A tryptophan set in a glycine-rich loop marks one edge of this site on a flavodoxin from a Lachnospiraceae bacterium. Beside it lie largely nonpolar strand residues and helices bearing charged side chains. The binder is a nanobody.

Target sequence: MSKVAIIYYSQTGNTKAMAEGIAEGVRANGGEATLYIPQEVKPYMVRDCSAIALGCPAMRFEQLDDDIFEPAYEAIKPEFPGKKIALFGSYGWGGGEWMRTWEDEIQKEGIQLAAESVICCETPNSEVMEECRQLGRKLS

Starting nanobody: QVQLVESGGGLVQPRGSLRLSCAASGFTGVFKLSSWYRQAPGKEREMVSTILRDESGTNYSDSVKGRFTISRDNAKNTVYLHMNSLKPEDTAVYYCNAYSSGLDPWGQGTQVTVSS

The two are predicted to dock like this:
Amino acid sequence: MSKVAIIYYSQTGNTKAMAEGIAEGVRANGGEATLYIPQEVKPYMVRDCSAIALGCPAMRFEQLDDDIFEPAYEAIKPEFPGKKIALFGSYGWGGGEWMRTWEDEIQKEGIQLAAESVICCETPNSEVMEECRQLGRKLS
Amino acid sequence: QVQLVESGGGLVQPRGSLRLSCAASGFTGVFKLSSWYRQAPGKEREMVSTILRDESGTNYSDSVKGRFTISRDNAKNTVYLHMNSLKPEDTAVYYCNAYSSGLDPWGQGTQVTVSS
Repeated sequence: MSKVAIIYYSQTGNTKAMAEGIAEGVRANGGEATLYIPQEVKPYMVRDCSAIALGCPAMRFEQLDDDIFEPAYEAIKPEFPGKKIALFGSYGWGGGEWMRTWEDEIQKEGIQLAAESVICCETPNSEVMEECRQLGRKLS
Repeated sequence: QVQLVESGGGLVQPRGSLRLSCAASGFTGVFKLSSWYRQAPGKEREMVSTILRDESGTNYSDSVKGRFTISRDNAKNTVYLHMNSLKPEDTAVYYCNAYSSGLDPWGQGTQVTVSS
């Protein structure tokens, strides 16, 4: 049984909804999904997972949240080798540049993404939620 | 090699309309995100509009909201920007951009000039 950690930061609930869709896809494919908020996740909690999905919305200046998400992300990153890694999030103000930057940085650190990142503009619609479920299946 | 080619720019009167096209070649899929940006002389390039692969996820800058409409035709691998109620402030070079799976091509731009 695949164990998938889904770690998400969300201010408006949009990225949280995406995380829940990913969890649905993992469970529908027979995997075990656990959702974490960044303040509660520690490296040992994800050590035996086969996959980690990471969600953060586009923040001011098209960046990751540097207050809550980024410290947890950096602490968890040593657990990434050997696992399927995927990214997701929503944006509303810019052109989606935060995800381009995030994917580039993670790949330069030697981590290959297991699937195409899922992004949406503001509230995820039914089609984005299906993409999230498909991402969940791919990780499980 | 992936290429994006913009067309449809030109000179137009205030309150006029234009349709820009951005045709992609050398890519067999549908880009996850397609966008229009613009750059006026002496200014930084700014986002105008984005459209997601499923066409329902669109976004617009405040300066064009209600006047511009982005759309796509996935069968032709082409993205459009319908510009209505044009203003002199819309004068710029318009660039299309597409993003998917480590590909981030840009077009060479098409000039839009709205007479004052």

Every structure here is modeled, and every verdict on binding is a prediction drawn from those models, with nothing measured. Residues are numbered sequentially along each chain, without an antibody numbering scheme. Each candidate is made from the best design so far and compared with it.

## Candidate 1: N97E

The CDR3 mutation N97E ranks lower than the starting design. The asparagine hydrogen-bonds to target R100, and a glutamate could in principle form a salt bridge there. The mutant has no reliably modeled pose, however, so the cause is uncertain; the cost of burying a charge may outweigh any attraction.

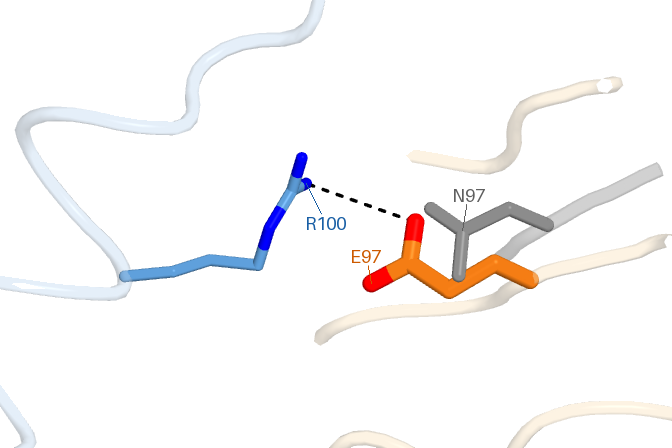
N97E beside target R100, with the old side chain in gray, the new one in orange and the target in blue. The close-ups each come from a single predicted structure, whose polar contacts are dashed; the discussion ignores those that don't recur across predictions.

## Candidate 2: S101T

With S101T in CDR3, the ranking is essentially unchanged, and the mutation is not kept. The serine only grazes target E116, whereas threonine hydrogen-bonds to target E103 and rests against it. Extra contacts do not always bring a predicted gain.

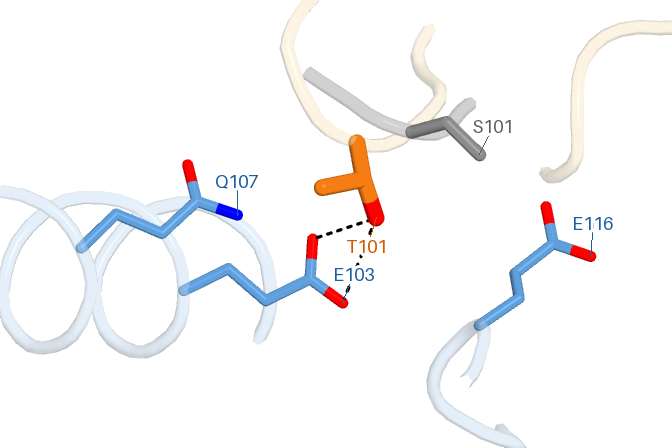
S101T with target E103, Q107 and E116.

## Candidate 3: K32A

K32A, in CDR1, is predicted to destabilize the complex. The lysine forms a salt bridge with target E103, hydrogen-bonds to the backbone of target S117 and lies against target E116 and I119. Alanine has neither the charge nor the reach for this, which probably explains why the mutant cannot be placed with confidence.

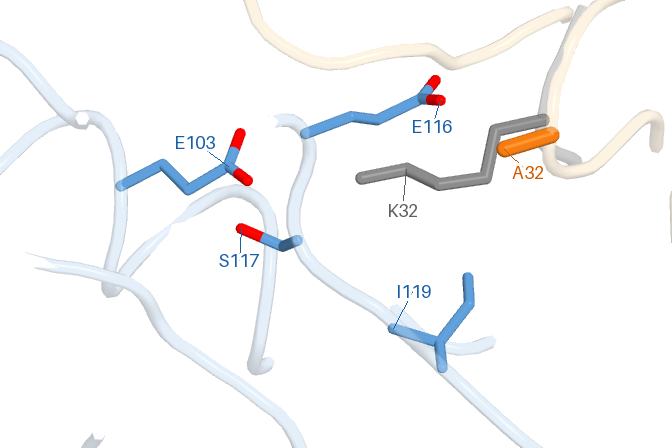
K32A with target E103, E116, S117 and I119.

## Candidate 4: Y99I and D104G

Together, the CDR3 mutations Y99I and D104G underperform badly in silico. Binder Y99 lies against target R100 and E103 and hydrogen-bonds to the latter, while binder D104 forms a salt bridge with R100. Neither replacement offers a polar side chain, and no dependable pose emerges. The loss cannot be assigned to either mutation alone.

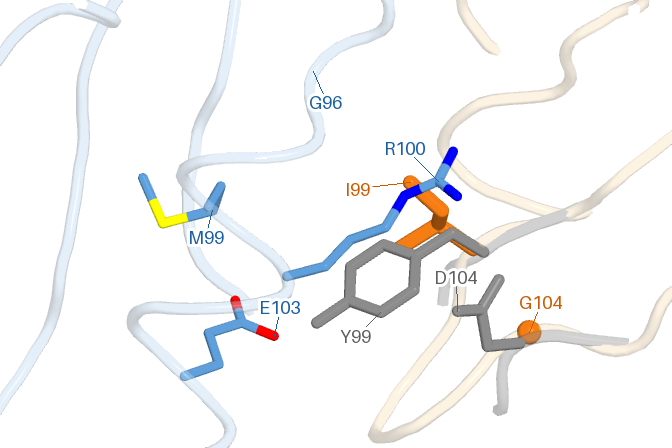
Y99I and D104G laid onto the earlier design's pose, with target G96, M99, R100 and E103.

## Candidate 5: L33S

L33S in CDR1 ranks far lower. The leucine makes a hydrophobic contact with I119 on a target strand. Serine is short and polar, a likely poor match for that surface, and the model finds no convincing arrangement for the complex.

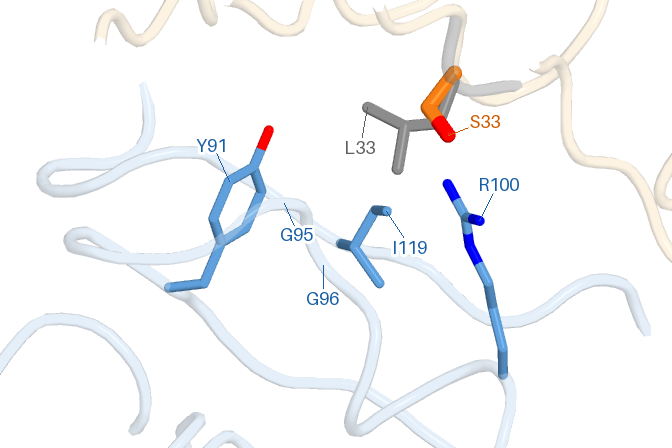
L33S laid onto the earlier design's pose, near target Y91, G95, R100 and I119.

## Candidate 6: L33V

L33V, at the same position, is predicted to destabilize the complex severely. Again the pose is uncertain. Valine is hydrophobic but shorter than the leucine that reaches target I119. Taken with the serine result, this suggests that length and shape matter here, and that nonpolar character alone is not enough.

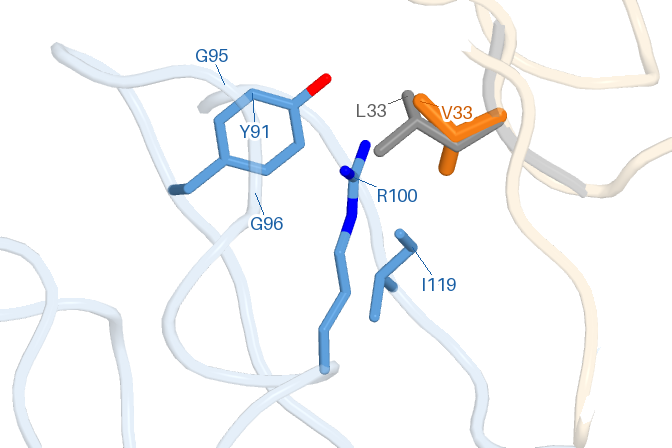
L33V laid onto the earlier design's pose, near target Y91, G95, R100 and I119.

## Candidate 7: N59F

In CDR2, N59F underperforms in silico by a wide margin. The asparagine hydrogen-bonds to the backbone of target G92 and G94 and touches target C121. Glycines leave their backbone accessible to a small amide. Phenylalanine is bulkier and cannot make these bonds, a plausible reason why the mutant lacks a credible pose.

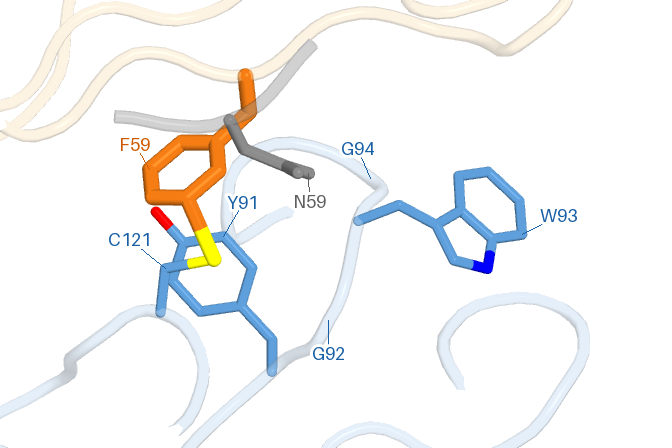
N59F with target Y91, G92, W93, G94 and C121.

## Candidate 8: S34M

The CDR1 mutation S34M ranks higher and gives the new best design so far. Neither serine nor methionine makes a lasting contact with the target, and neighboring binder L33 loses its contact with target I119. The contacts do not explain the gain, though methionine may alter packing within the nanobody.

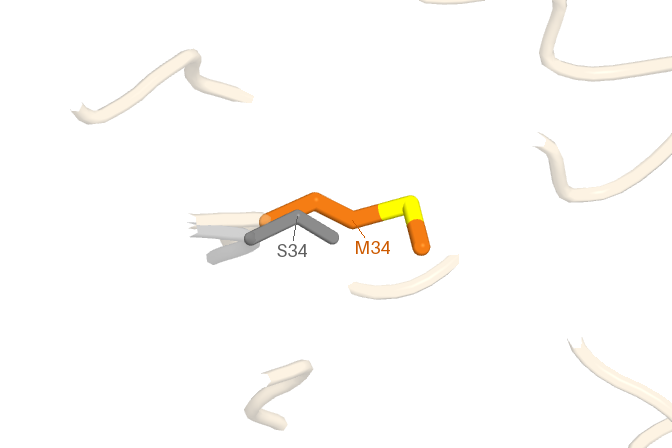
S34M, with no target residue close enough to be drawn.

## Candidate 9: S56Y and S101T

Adding S56Y in CDR2 and S101T in CDR3 is predicted to stabilize the complex, and both are carried forward with S34M. Binder position 56 gives up a hydrogen bond to target N125, and the tyrosine finds no steady partner. Binder S101 already hydrogen-bonds to target E103 in this background; threonine keeps that bond, packs against target E103 and E116, and bonds to the backbone of target S117.

The threonine's contacts look helpful, but S101T alone makes no clear difference in the starting design, so the credit belongs to the pair.

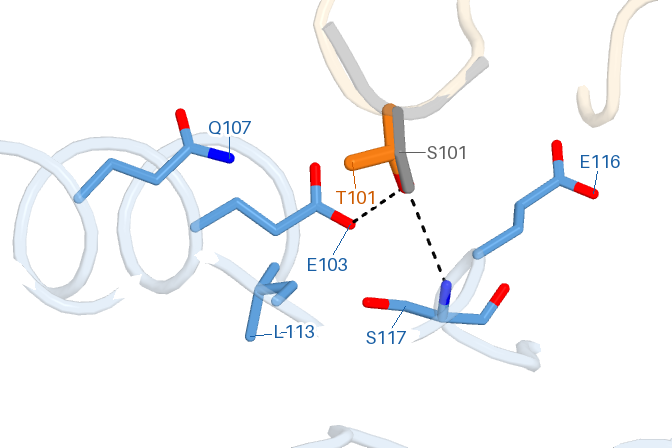
S101T with target E103, Q107, L113, E116 and S117.

## Candidate 10: L52F and D54G

The CDR2 pair L52F and D54G ranks far lower. Binder L52 lies along target I119, C120 and C121, while binder D54 hydrogen-bonds to target N125 and touches target E127. The mutant cannot be positioned reliably. A rigid ring may fit the strand poorly, or glycine may loosen the loop while removing a polar contact.

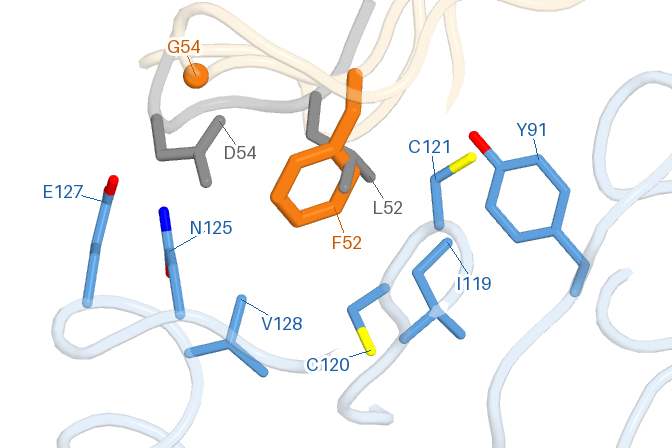
L52F and D54G with target Y91, I119, C120, C121, N125 and E127.

## Candidate 11: D54S and S100H

Combining D54S in CDR2 with S100H in CDR3 is predicted to destabilize the complex greatly. The hydrogen bonds at stake join binder D54 to target N125 and binder S100 to target E116. Both replacements can form hydrogen bonds, but their different lengths may spoil the geometry. With no trustworthy pose and neither mutation tested alone, this remains an inference.

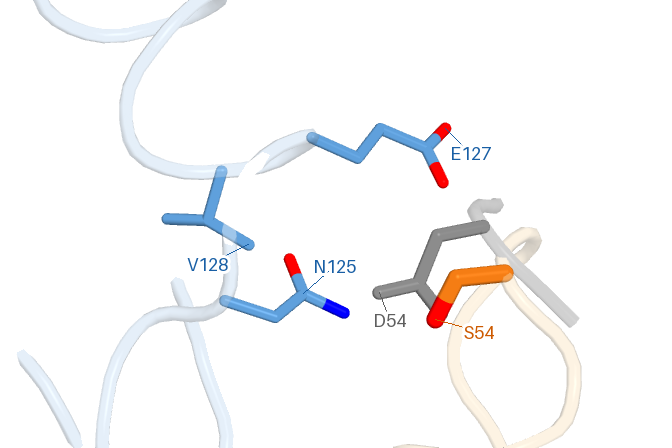
D54S with target N125, E127 and V128.

## Candidate 12: T50G

In CDR2, T50G outperforms the best design so far by a wide margin in silico and is kept. The threonine hydrogen-bonds to target Y91 and touches target G95; glycine has no persistent contact of its own.

The surrounding interface shifts. Binder L33 now meets target G95, framework M47 meets target W93, and binder L52 meets target Y91. Meanwhile, binder Y37 loses its hydrogen bond to target E97, binder N59 its contact with target C121, and binder D104 its salt bridge with target R100. Removing the side chain plausibly lets the target's tryptophan loop settle closer, with packing that outweighs the lost bonds.

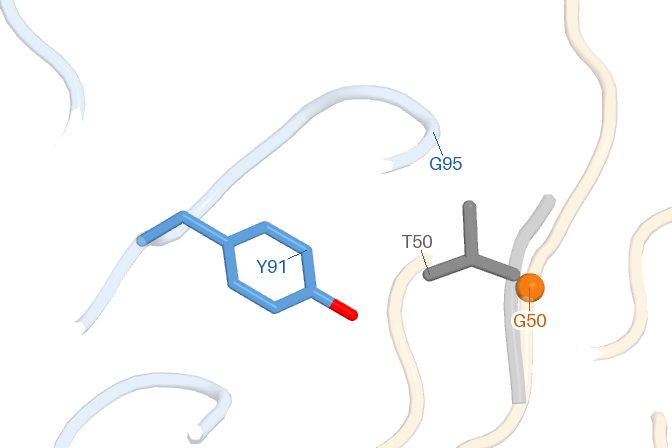
T50G with target Y91 and G95.

## Candidate 13: R53Q

R53Q in CDR2 underperforms in silico. The arginine forms salt bridges with target E116 and E131, whereas the shorter, neutral glutamine holds no steady contact. A long, positively charged side chain appears to suit this acidic patch.

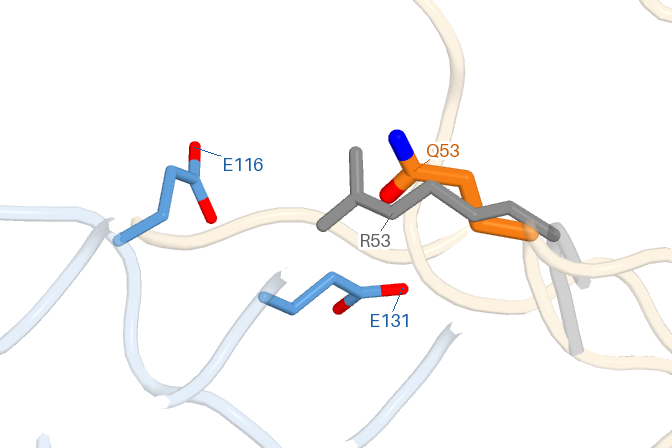
R53Q with target E116 and E131.

## Candidate 14: Y99R and T101H

With Y99R and T101H in CDR3, the candidate ranks much lower. Binder Y99 rests against target R100, E103 and I119, and both it and binder T101 hydrogen-bond to E103. The mutant's placement is unresolved. Arginine may be repelled by target R100, and histidine may be too bulky, but their effects cannot be separated.

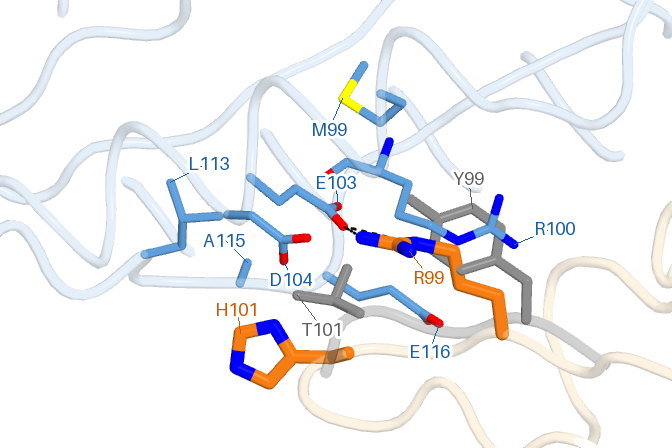
Y99R and T101H with target M99, R100, E103 and E116.

## Candidate 15: T101R

T101R, alone in CDR3, is predicted to destabilize the complex. The threonine sits against target E103 and hydrogen-bonds to it. Arginine instead bonds to the backbone of target L113 and A115, lies against target A115 and E116, and makes a backbone hydrogen bond with E116. These contacts apparently fail to repay the loss at E103 or the cost of ordering a flexible side chain.

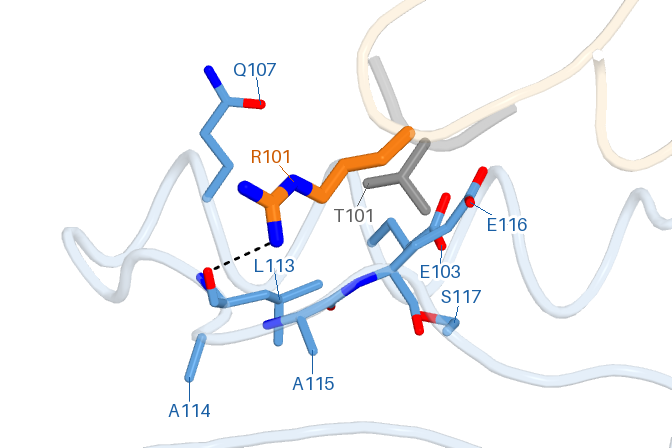
T101R with target E103, L113, A115 and E116.

## Candidate 16: L52T and N59Y

L52T and N59Y, both in CDR2, underperform heavily in silico. Binder L52 now spans target Y91, I119, C120 and C121, while binder N59 bonds to the target's glycine loop and touches its W93. No reliable pose is found for the mutant. Threonine may cover too little surface and tyrosine may crowd the loop; either could account for the result.

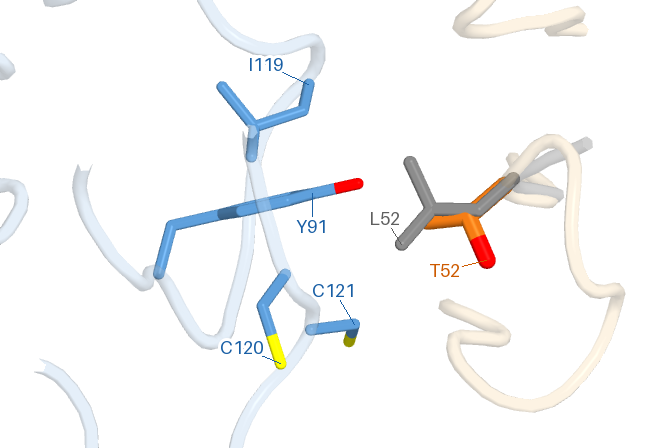
L52T laid onto the earlier design's pose, with target Y91, I119, C120 and C121.

## Candidate 17: N59F and A98E

Pairing N59F in CDR2 with A98E in CDR3 ranks far lower. Binder A98 has no regular target contact, and the mutant's pose is uncertain. N59F alone causes a large drop in the starting design, so losing the bonds to target G92 and G94 may be sufficient here too. The effect of A98E is unknown.

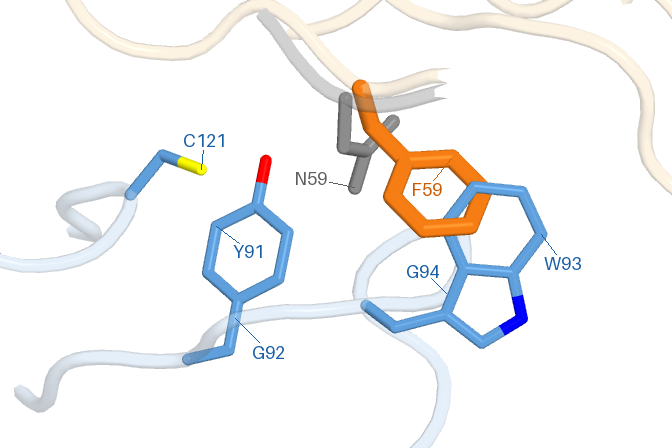
N59F laid onto the earlier design's pose, with target G92, W93, G94 and C121.

## Candidate 18: G57V

The CDR2 mutation G57V is predicted to destabilize the complex strongly. Glycine only brushes target C121, while valine packs against it. However, binder L52 loses contact with target Y91 and C121, and binder N59 loses its bond to the backbone of target G92. The added bulk seems to act as a wedge, displacing its neighbors.

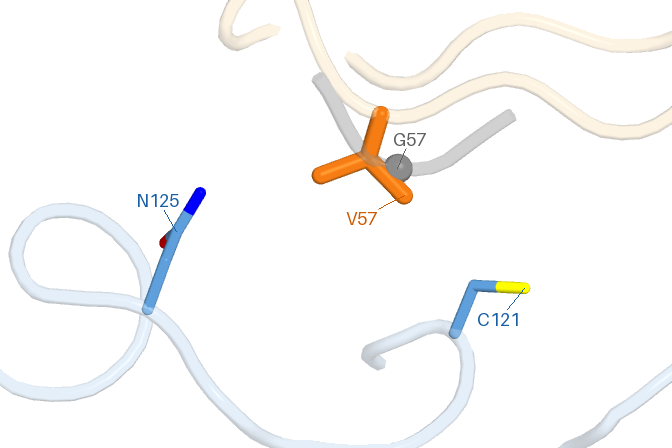
G57V with target C121 and N125.

## The final design

The best design overall is candidate 12, which carries S34M, T50G, S56Y and S101T. It ranks far higher than the starting nanobody, and its interface is predicted with confidence.

Final nanobody: QVQLVESGGGLVQPRGSLRLSCAASGFTGVFKLMSWYRQAPGKEREMVSGILRDEYGTNYSDSVKGRFTISRDNAKNTVYLHMNSLKPEDTAVYYCNAYSTGLDPWGQGTQVTVSS

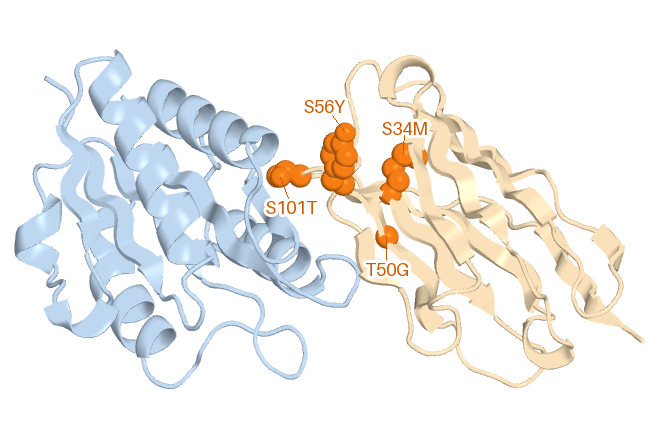
The whole final complex, with the target in pale blue, the binder in pale orange and the side chains that differ from the start as orange spheres.

## What this target wants from a binder

At the target's loop around W93, the predictions favor a close, uncrowded fit: glycine at binder position 50, a small amide at 59 to bond with the backbone, and the nonpolar binder residues L33 and M47 packed alongside. Along the target strand from I119 to C121, they favor leucine at binder position 52, with glycine at 57 leaving it room.

The target's acidic E103, E116 and E131 are best met in these models by long, positive side chains at binder positions 32 and 53. The favored design also keeps an aromatic hydrogen-bond donor at 99, small hydroxyl side chains at 100 and 101, a neutral amide at 97 facing target R100, and aspartate at 54 facing target N125. Binder positions 52, 54, 56, 99 and 100 are changed only in pairs, so their individual needs are less certain. Methionine at 34 is favored for reasons the contacts do not reveal.

The predictions argue against shortening binder L33, removing the charge at 32 or 53, introducing glutamate at 97 or arginine at 101, and adding bulk at 57 or 59. They favor a side chain that lets its neighbors fit over one that merely adds contacts of its own.